Designing an antibody Fv against a PTS EIIB domain

The target is a PTS EIIB type-3 domain-containing protein from the Terrabacteria group, and the sequence used may be just one domain of it.

Target sequence: MSTSLLVEKMQRAANEKGIDVHIWAVNANEISEQVKKADVVLLGPQARYARDQIMKFVGDTPCELISMRDYGMMDGESVLEHALSLIQ

Starting antibody Fv: VH: QVKLVESGGGVVQPGRSLRLSCEASGFTVYDFGMHWVRQAPGKGLEWVAVILEGTDQTYYADSVKGRFTISRDNSKNTVFMQMDSLRAEDTAVYYCHRPVGGGIELKDYWGQGTLVTVSS VL: DIQMTQSPSTLSASVGDRVTITCRASQSIYRLLAWYQQKAGKAPKLLIYKASRLSSGVPSRFSGSGSETDFTLTISSLQPDDVATYYCQQTLLAPYTFGQGTKVEIK

The predicted pose of the binder on its target:
Amino acid sequence: MSTSLLVEKMQRAANEKGIDVHIWAVNANEISEQVKKADVVLLGPQARYARDQIMKFVGDTPCELISMRDYGMMDGESVLEHALSLIQ
Amino acid sequence: QVKLVESGGGVVQPGRSLRLSCEASGFTVYDFGMHWVRQAPGKGLEWVAVILEGTDQTYYADSVKGRFTISRDNSKNTVFMQMDSLRAEDTAVYYCHRPVGGGIELKDYWGQGTLVTVSS
Amino acid sequence: DIQMTQSPSTLSASVGDRVTITCRASQSIYRLLAWYQQKAGKAPKLLIYKASRLSSGVPSRFSGSGSETDFTLTISSLQPDDVATYYCQQTLLAPYTFGQGTKVEIK
């Protein structure tokens, strides 16, 4: 699953910069439980069709789609930086 | 209940070594980023080192890099800081710190501090 | 390294006054900033994390605001128990630098 590779690249970028983050992938079924632990939720581009349903469980937690470019390029650093910018 | 207790401070001459310990209870040290923060007498706080949660990845302040080594022993639930080639400017109270983490817990934890005096 | 600059260095105010302490980062740290209180002879204590989130057990007269590079700690009504030194710390990346501190006193 490309999501697992993106998570690995984001974590590698964080480690190289000394940024202390927890990054993990979850199935859509698990999001209602897992969002309680998260500061930001990022959705793969294929999840855009389920966005409205996911938003019901996310509440006030920031939630955005990952850009098609960053996902396609597996640009962990760019995805990480955007995620950090969303933390409220 | 979470508790951090530092030990190993003392008076030493420049160039000597000390090893600080931070014993943790109420949580597993491997599951959290663990930090050392120091404060010279009458001065502000200075971040010194971290060992990241779930890994052995470490980072250091430039002022101590190459001389100090943070580590942990999970079987003893203890974080260490080996301090080599000590200098007068290393004189400080050294705190073990667990910053606020993710999840439900909304609080950080500090030990009481241990004093290191480097004096000729 | 990210430098953190606090202002003012010392602040005197009366009981009941609104107190504002600022902290500026040398580059964007998003909202990854913590505020600590330290009383004489004691370890520091977390007040605010992620710029605006109150730590457990901290009185509601404390609040934090800001993002990117400019951050503020506010005490809405200063109390005698608030006499302490306050530090900001960027929590984005190592080295996790502190500001130089602000000593708050009562007139």

Residues are numbered sequentially along each chain, not by an antibody numbering scheme. The site on the target takes in a loop from G18 to H22, another at A38 and D39, the terminal I87 and Q88, and neighbouring helical residues. At the start, the heavy chain meets target N15, G18 and D20, while the light chain meets target G18, I19, D39 and the final stretch from L84 to Q88.

All structures and binding outcomes here are computer predictions, not measurements. Each mutant is compared with the parent sequence, meaning the best design up to that point.

Problem. Light A94, in CDR-L3, makes a backbone-to-backbone hydrogen bond with target G18. What does light A94W do?

Solution. It is predicted to destabilize the complex, and the parent sequence stays. The mutant has no reliable pose, so its contacts are unknown. Backbones must come close to bond, and a tryptophan may be too bulky to allow that.

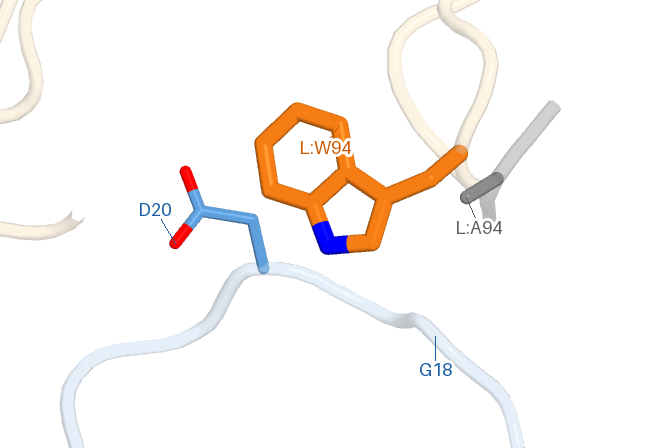
Light A94W near target G18 and D20, with the old side chain in gray, the new one in orange and target residues in blue. These views use one predicted model apiece and draw its polar contacts as dashes; the text goes by what most predictions agree on, which may be fewer bonds.

Problem. Heavy E53, in CDR-H2, only grazes target H22. How does heavy E53Q fare?

Solution. The modelled interaction gets stronger, and this mutant becomes the parent sequence. Q53 lightly touches target D20, V21 and H22, while light R31 loses its hydrogen bond to the target I87 backbone. Glutamine keeps glutamate's shape without its charge, so the gain plausibly comes from easing repulsion with D20.

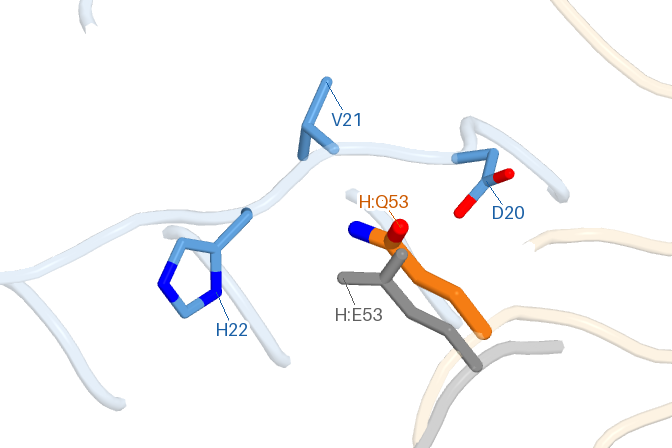
Heavy E53Q beside target D20, V21 and H22.

Problem. Heavy T55, also in CDR-H2, has no lasting contact with the target. What follows from heavy T55V?

Solution. The substitution is predicted to stabilize the complex and is carried forward. V55 merely brushes target N15, but its neighbours gain: heavy L52 rests against N15, heavy Q53 against target H22, and heavy Y59 hydrogen-bonds to the target E16 backbone. Trading a hydroxyl for a methyl may help the whole loop settle.

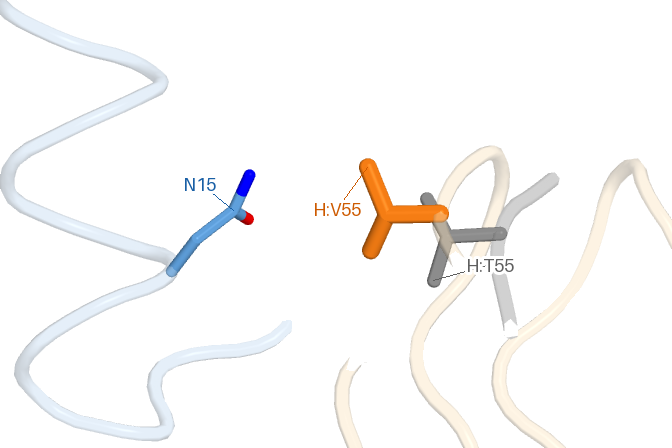
Heavy T55V near target N15.

Problem. Heavy Y59, in CDR-H2, lies against target G18 and hydrogen-bonds to the backbone of target N15, E16 and G18. What happens with heavy Y59R?

Solution. The modelled interaction gets much weaker, so Y59 stays. No dependable pose emerges. Arginine can donate hydrogen bonds, but it probably cannot replace a rigid ring that covers the glycine and holds a hydroxyl against the backbone.

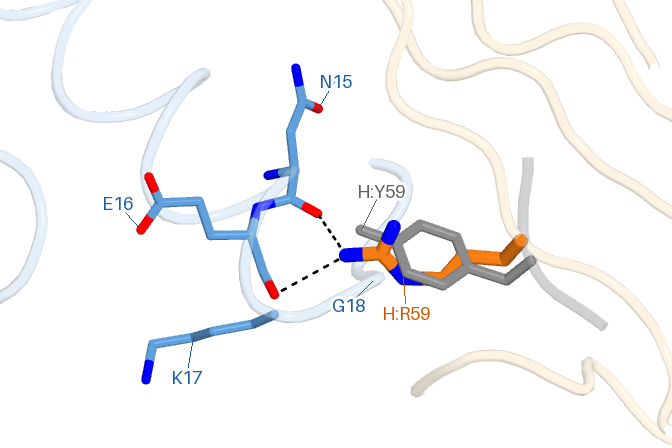
Heavy Y59R with target N15, E16, K17 and G18.

Problem. Light R53, in CDR-L2, forms a salt bridge with target D39 and a hydrogen bond to the target Q88 backbone. What is the effect of light R53S?

Solution. A large destabilization is predicted, and the arginine is kept. S53 makes only glancing contact with Q88, and light L93 comes away from target I19. Serine seems too short, as well as lacking the charge, to stand in for arginine here.

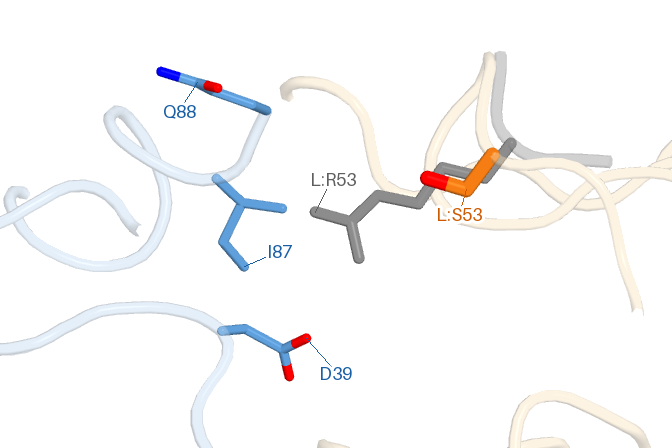
Light R53S with target D39, I87 and Q88.

Problem. In the parent sequence, heavy Q53 now hydrogen-bonds through its backbone to target D20 and sits against target H22. How does heavy Q53K compare?

Solution. The modelled interaction weakens, and glutamine remains. K53 keeps the H22 contact but loses the bond to D20. Heavy I104 also leaves target K36, and light L92 leaves target L84. Since glutamine does better than either glutamate or lysine, this position appears to prefer a neutral amide, even beside an aspartate.

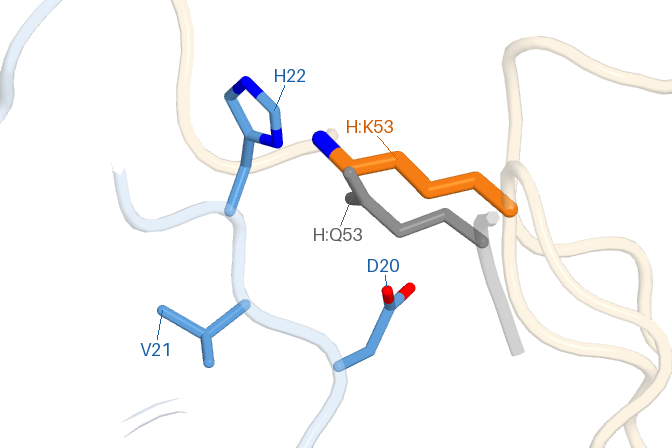
Heavy Q53K beside target D20, V21 and H22.

Problem. Heavy G102, in CDR-H3, skims target K37 and D39. What does heavy G102A change?

Solution. It is predicted to destabilize the complex and is dropped. A102 skims only K37, and light L92 and L93 lose their contacts with target L84 and I19, respectively. The local contacts explain little, but the loop may need glycine's flexibility to seat the Fv.

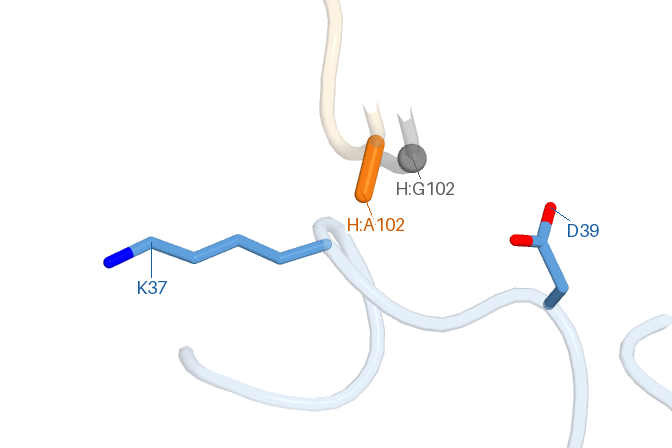
Heavy G102A near target K37 and D39.

Problem. Heavy Y59 covers target G18 and bonds to the backbone there and at target N15 and E16. What is expected from heavy Y59D?

Solution. The modelled interaction becomes far weaker, leaving the parent sequence unchanged. The mutant cannot be placed with confidence. Aspartate is short and cannot donate a hydrogen bond to backbone carbonyls. With both charges faring badly here, the likeliest shared cause is loss of the ring and its hydroxyl.

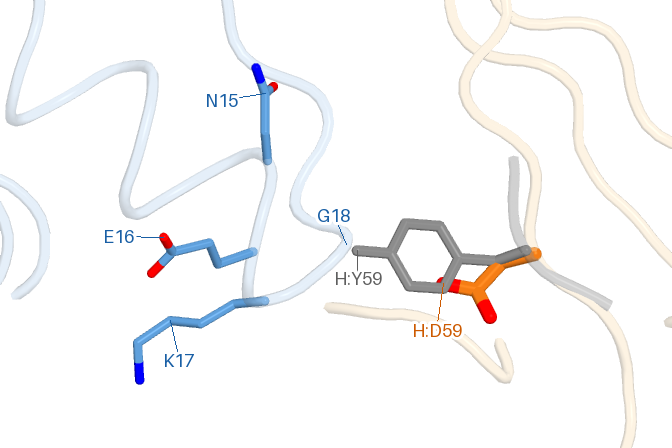
Heavy Y59D with target N15, E16, K17 and G18.

Problem. Light Y96, in CDR-L3, hydrogen-bonds to the backbone of target G18 and D20. What does light Y96K do?

Solution. The complex is predicted to be much less stable, and Y96 is retained. The binding pose becomes uncertain. A flexible lysine probably cannot position its donor as precisely as tyrosine does, and its charge may be costly to bury.

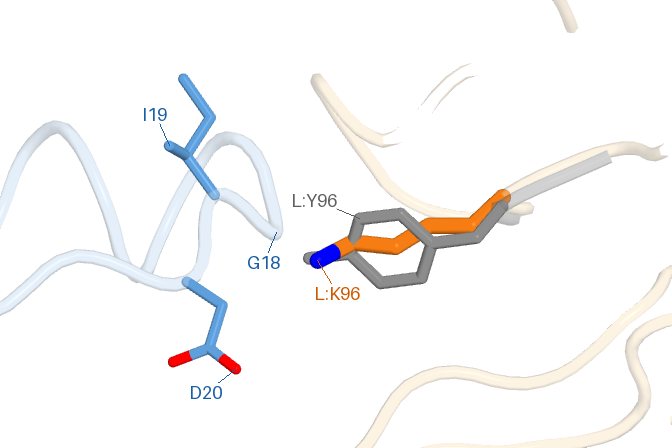
Light Y96K with target G18, I19 and D20.

Problem. Heavy G33, in CDR-H1, hydrogen-bonds through its backbone to target D20. How does heavy G33D fare?

Solution. It is predicted to destabilize the complex severely and is discarded. No trustworthy pose results. The substitution likely crowds a close approach while also setting a negative charge against D20.

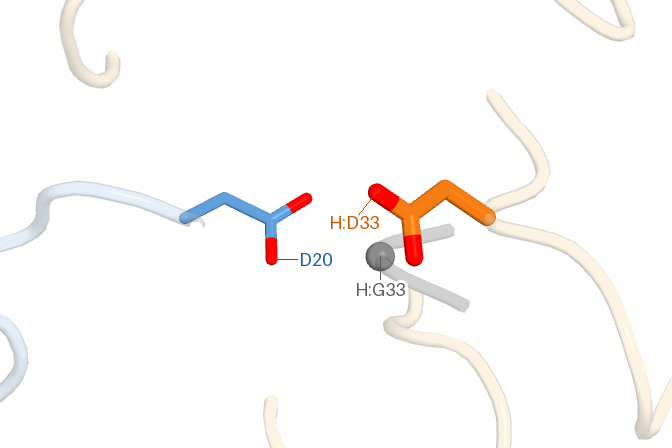
Heavy G33D near target D20.

Problem. Heavy L52, in CDR-H2, nestles against target N15 and D20. What follows from heavy L52D?

Solution. The modelled interaction gets much weaker, so leucine stays. The mutant finds no convincing pose. Aspartate is broadly similar in shape, which suggests that the trouble is replacing a nonpolar surface with an acid next to D20.

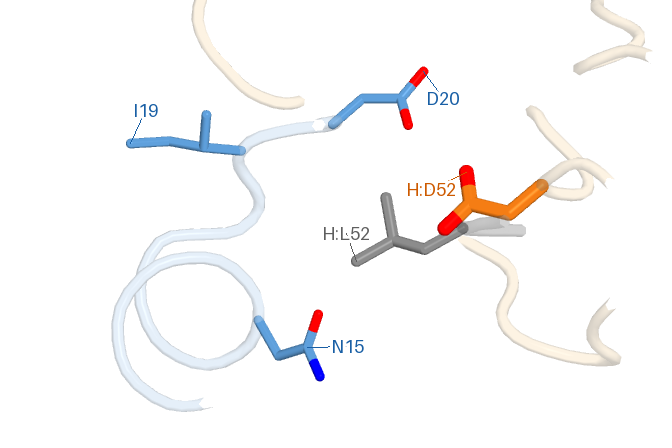
Heavy L52D with target N15, I19 and D20.

Problem. Light A94 is paired with target G18, backbone to backbone. What happens with light A94I?

Solution. Predicted stability falls sharply, and alanine is kept. Here too the pose is unresolved. Isoleucine is smaller than tryptophan but branches right beside the backbone. Together the two mutants suggest that there is little room for a larger side chain.

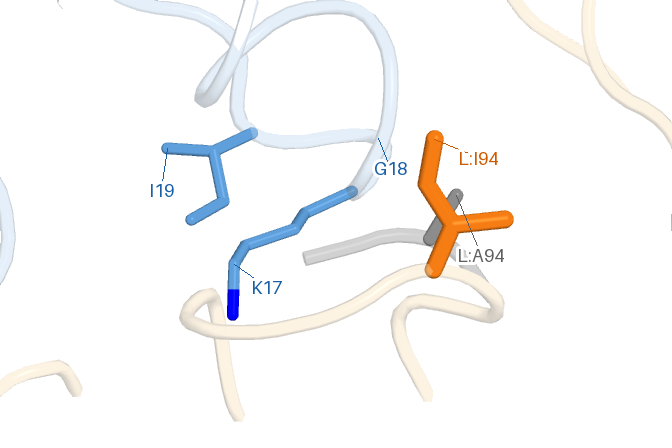
Light A94I, laid onto the pose of the parent sequence, with target K17, G18 and I19.

Problem. Light L93, in CDR-L3, leans on target I19. What is the effect of light L93K?

Solution. The substitution is predicted to stabilize the complex, giving a new parent sequence. K93 still leans on I19, presumably through its hydrocarbon stem, although light L92 loses contact with target L84. No new bond accounts for the gain. Lysine may simply suit a partly exposed position on an acidic target.

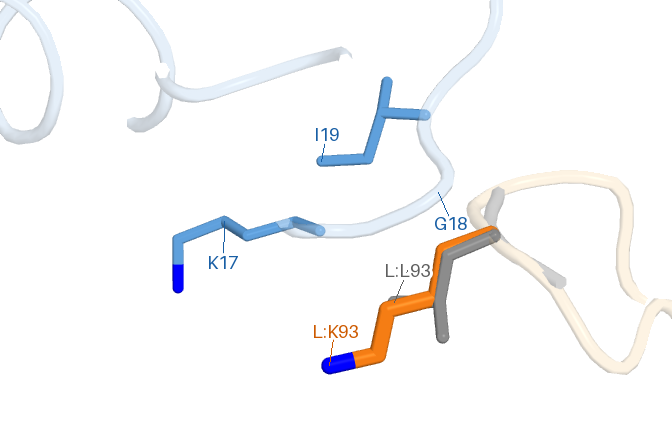
Light L93K with target K17, G18 and I19.

Problem. Light K50, in CDR-L2, forms a salt bridge with target D39 and touches target I87. How does light K50R compare?

Solution. The modelled interaction gets stronger, and the arginine is carried forward. R50 preserves both contacts and also lies against target Q88, while light Y30 gains a hydrogen bond to target E81. The broad guanidinium group probably covers more of the target's tail while still pairing with the aspartate.

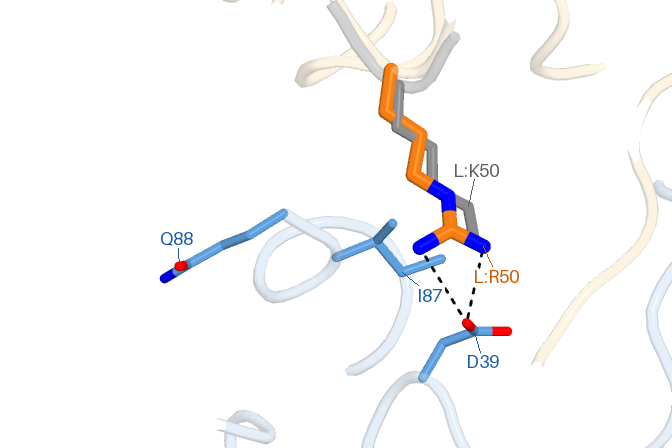
Light K50R with target D39, I87 and Q88.

Problem. Heavy G103, in CDR-H3, makes a backbone hydrogen bond to target D39. What does heavy G103E do?

Solution. It is predicted to destabilize the complex greatly, so glycine remains. The backbone bond survives, but E103 presses against D39, bringing like charges together, and light Y30 loses its bond to target E81. Repulsion is the likely cause, perhaps with some cost from giving up glycine's flexibility.

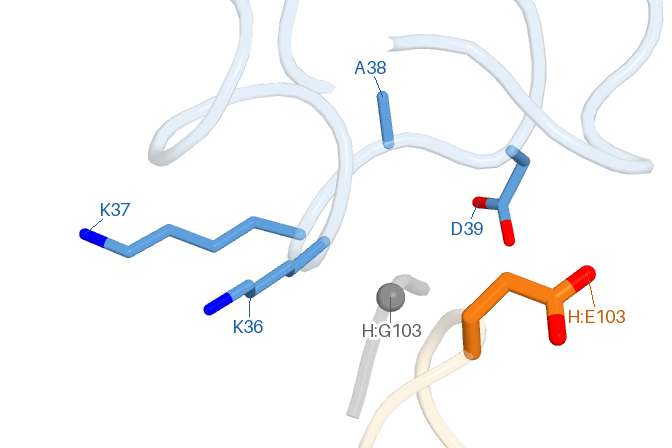
Heavy G103E with target K36, K37, A38 and D39.

Problem. Heavy L52 lies against target N15 and D20. What is expected from heavy L52E?

Solution. The modelled interaction is far weaker, and the substitution is not kept. No reliable pose is found. Glutamate reaches farther than aspartate but shares its charge, again suggesting that an acid is a poor replacement for nonpolar contact beside D20.

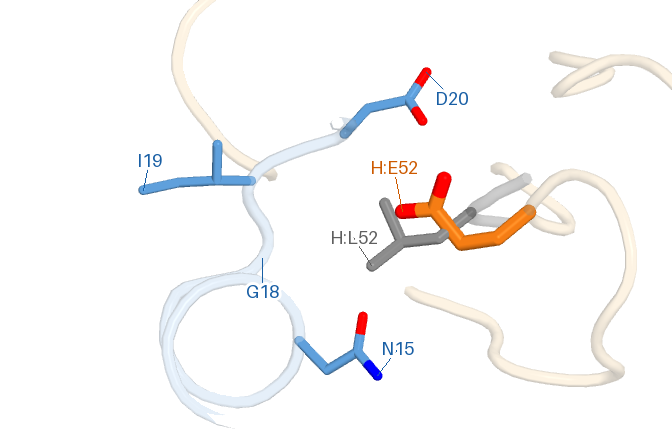
Heavy L52E with target N15, G18, I19 and D20.

Problem. Light Y30, in CDR-L1, hydrogen-bonds to target E81 and rests on target L84 and S85. How does light Y30R fare?

Solution. A large loss of stability is predicted, and the parent sequence stands. The mutant has no well-defined pose. Arginine could in principle pair with E81, but the ring's fit against the helix seems to matter more.

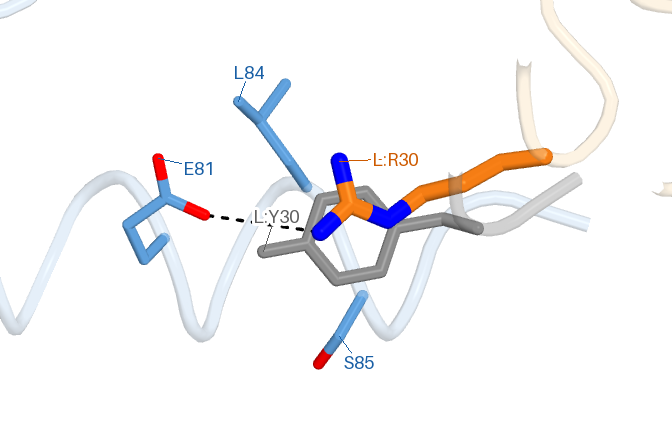
Light Y30R with target E81, L84 and S85.

The best design overall carries heavy E53Q and T55V together with light L93K and K50R. It is predicted to form a much more stable complex than the starting Fv, with a confidently modelled interface. In it, heavy Q53 bonds to target D20 through both backbone and side chain. Light R50 holds the salt bridge to target D39, while light R53 retains only its bond to the target Q88 backbone.

Final sequence: VH: QVKLVESGGGVVQPGRSLRLSCEASGFTVYDFGMHWVRQAPGKGLEWVAVILQGVDQTYYADSVKGRFTISRDNSKNTVFMQMDSLRAEDTAVYYCHRPVGGGIELKDYWGQGTLVTVSS VL: DIQMTQSPSTLSASVGDRVTITCRASQSIYRLLAWYQQKAGKAPKLLIYRASRLSSGVPSRFSGSGSETDFTLTISSLQPDDVATYYCQQTLKAPYTFGQGTKVEIK

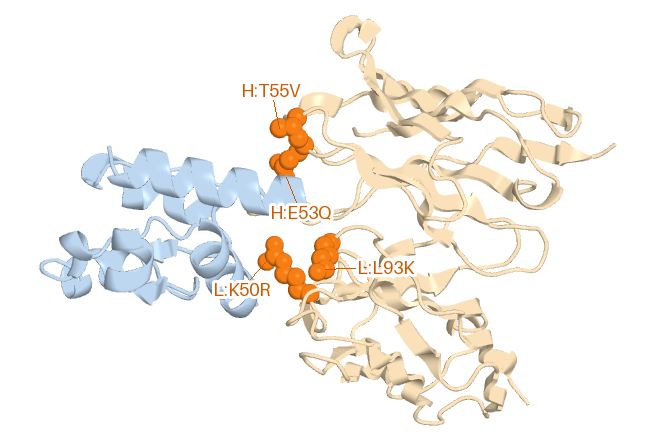
The whole final complex, with the target in pale blue, the binder in pale orange and the side chains that differ from the start as orange spheres.

On this target, the predictions favor a close fit to the backbone from target N15 to D20. That means tyrosines at heavy 59 and light 96, and small residues at heavy 33 and light 94. Around target N15 and D20, they favor nonpolar leucine and valine at heavy 52 and 55 and neutral glutamine at heavy 53. Against target I19, lysine is preferred to leucine at light 93.

Near target D39 and the terminal I87 and Q88, they favor arginines at light 50 and 53, with glycines at heavy 102 and 103. The target helix bearing E81, L84 and S85 is best met by tyrosine at light 30. The predictions argue against acids beside target D20 or D39, bulk where backbones meet, and trading any of these tyrosines for a charged residue, even when an opposite charge lies nearby.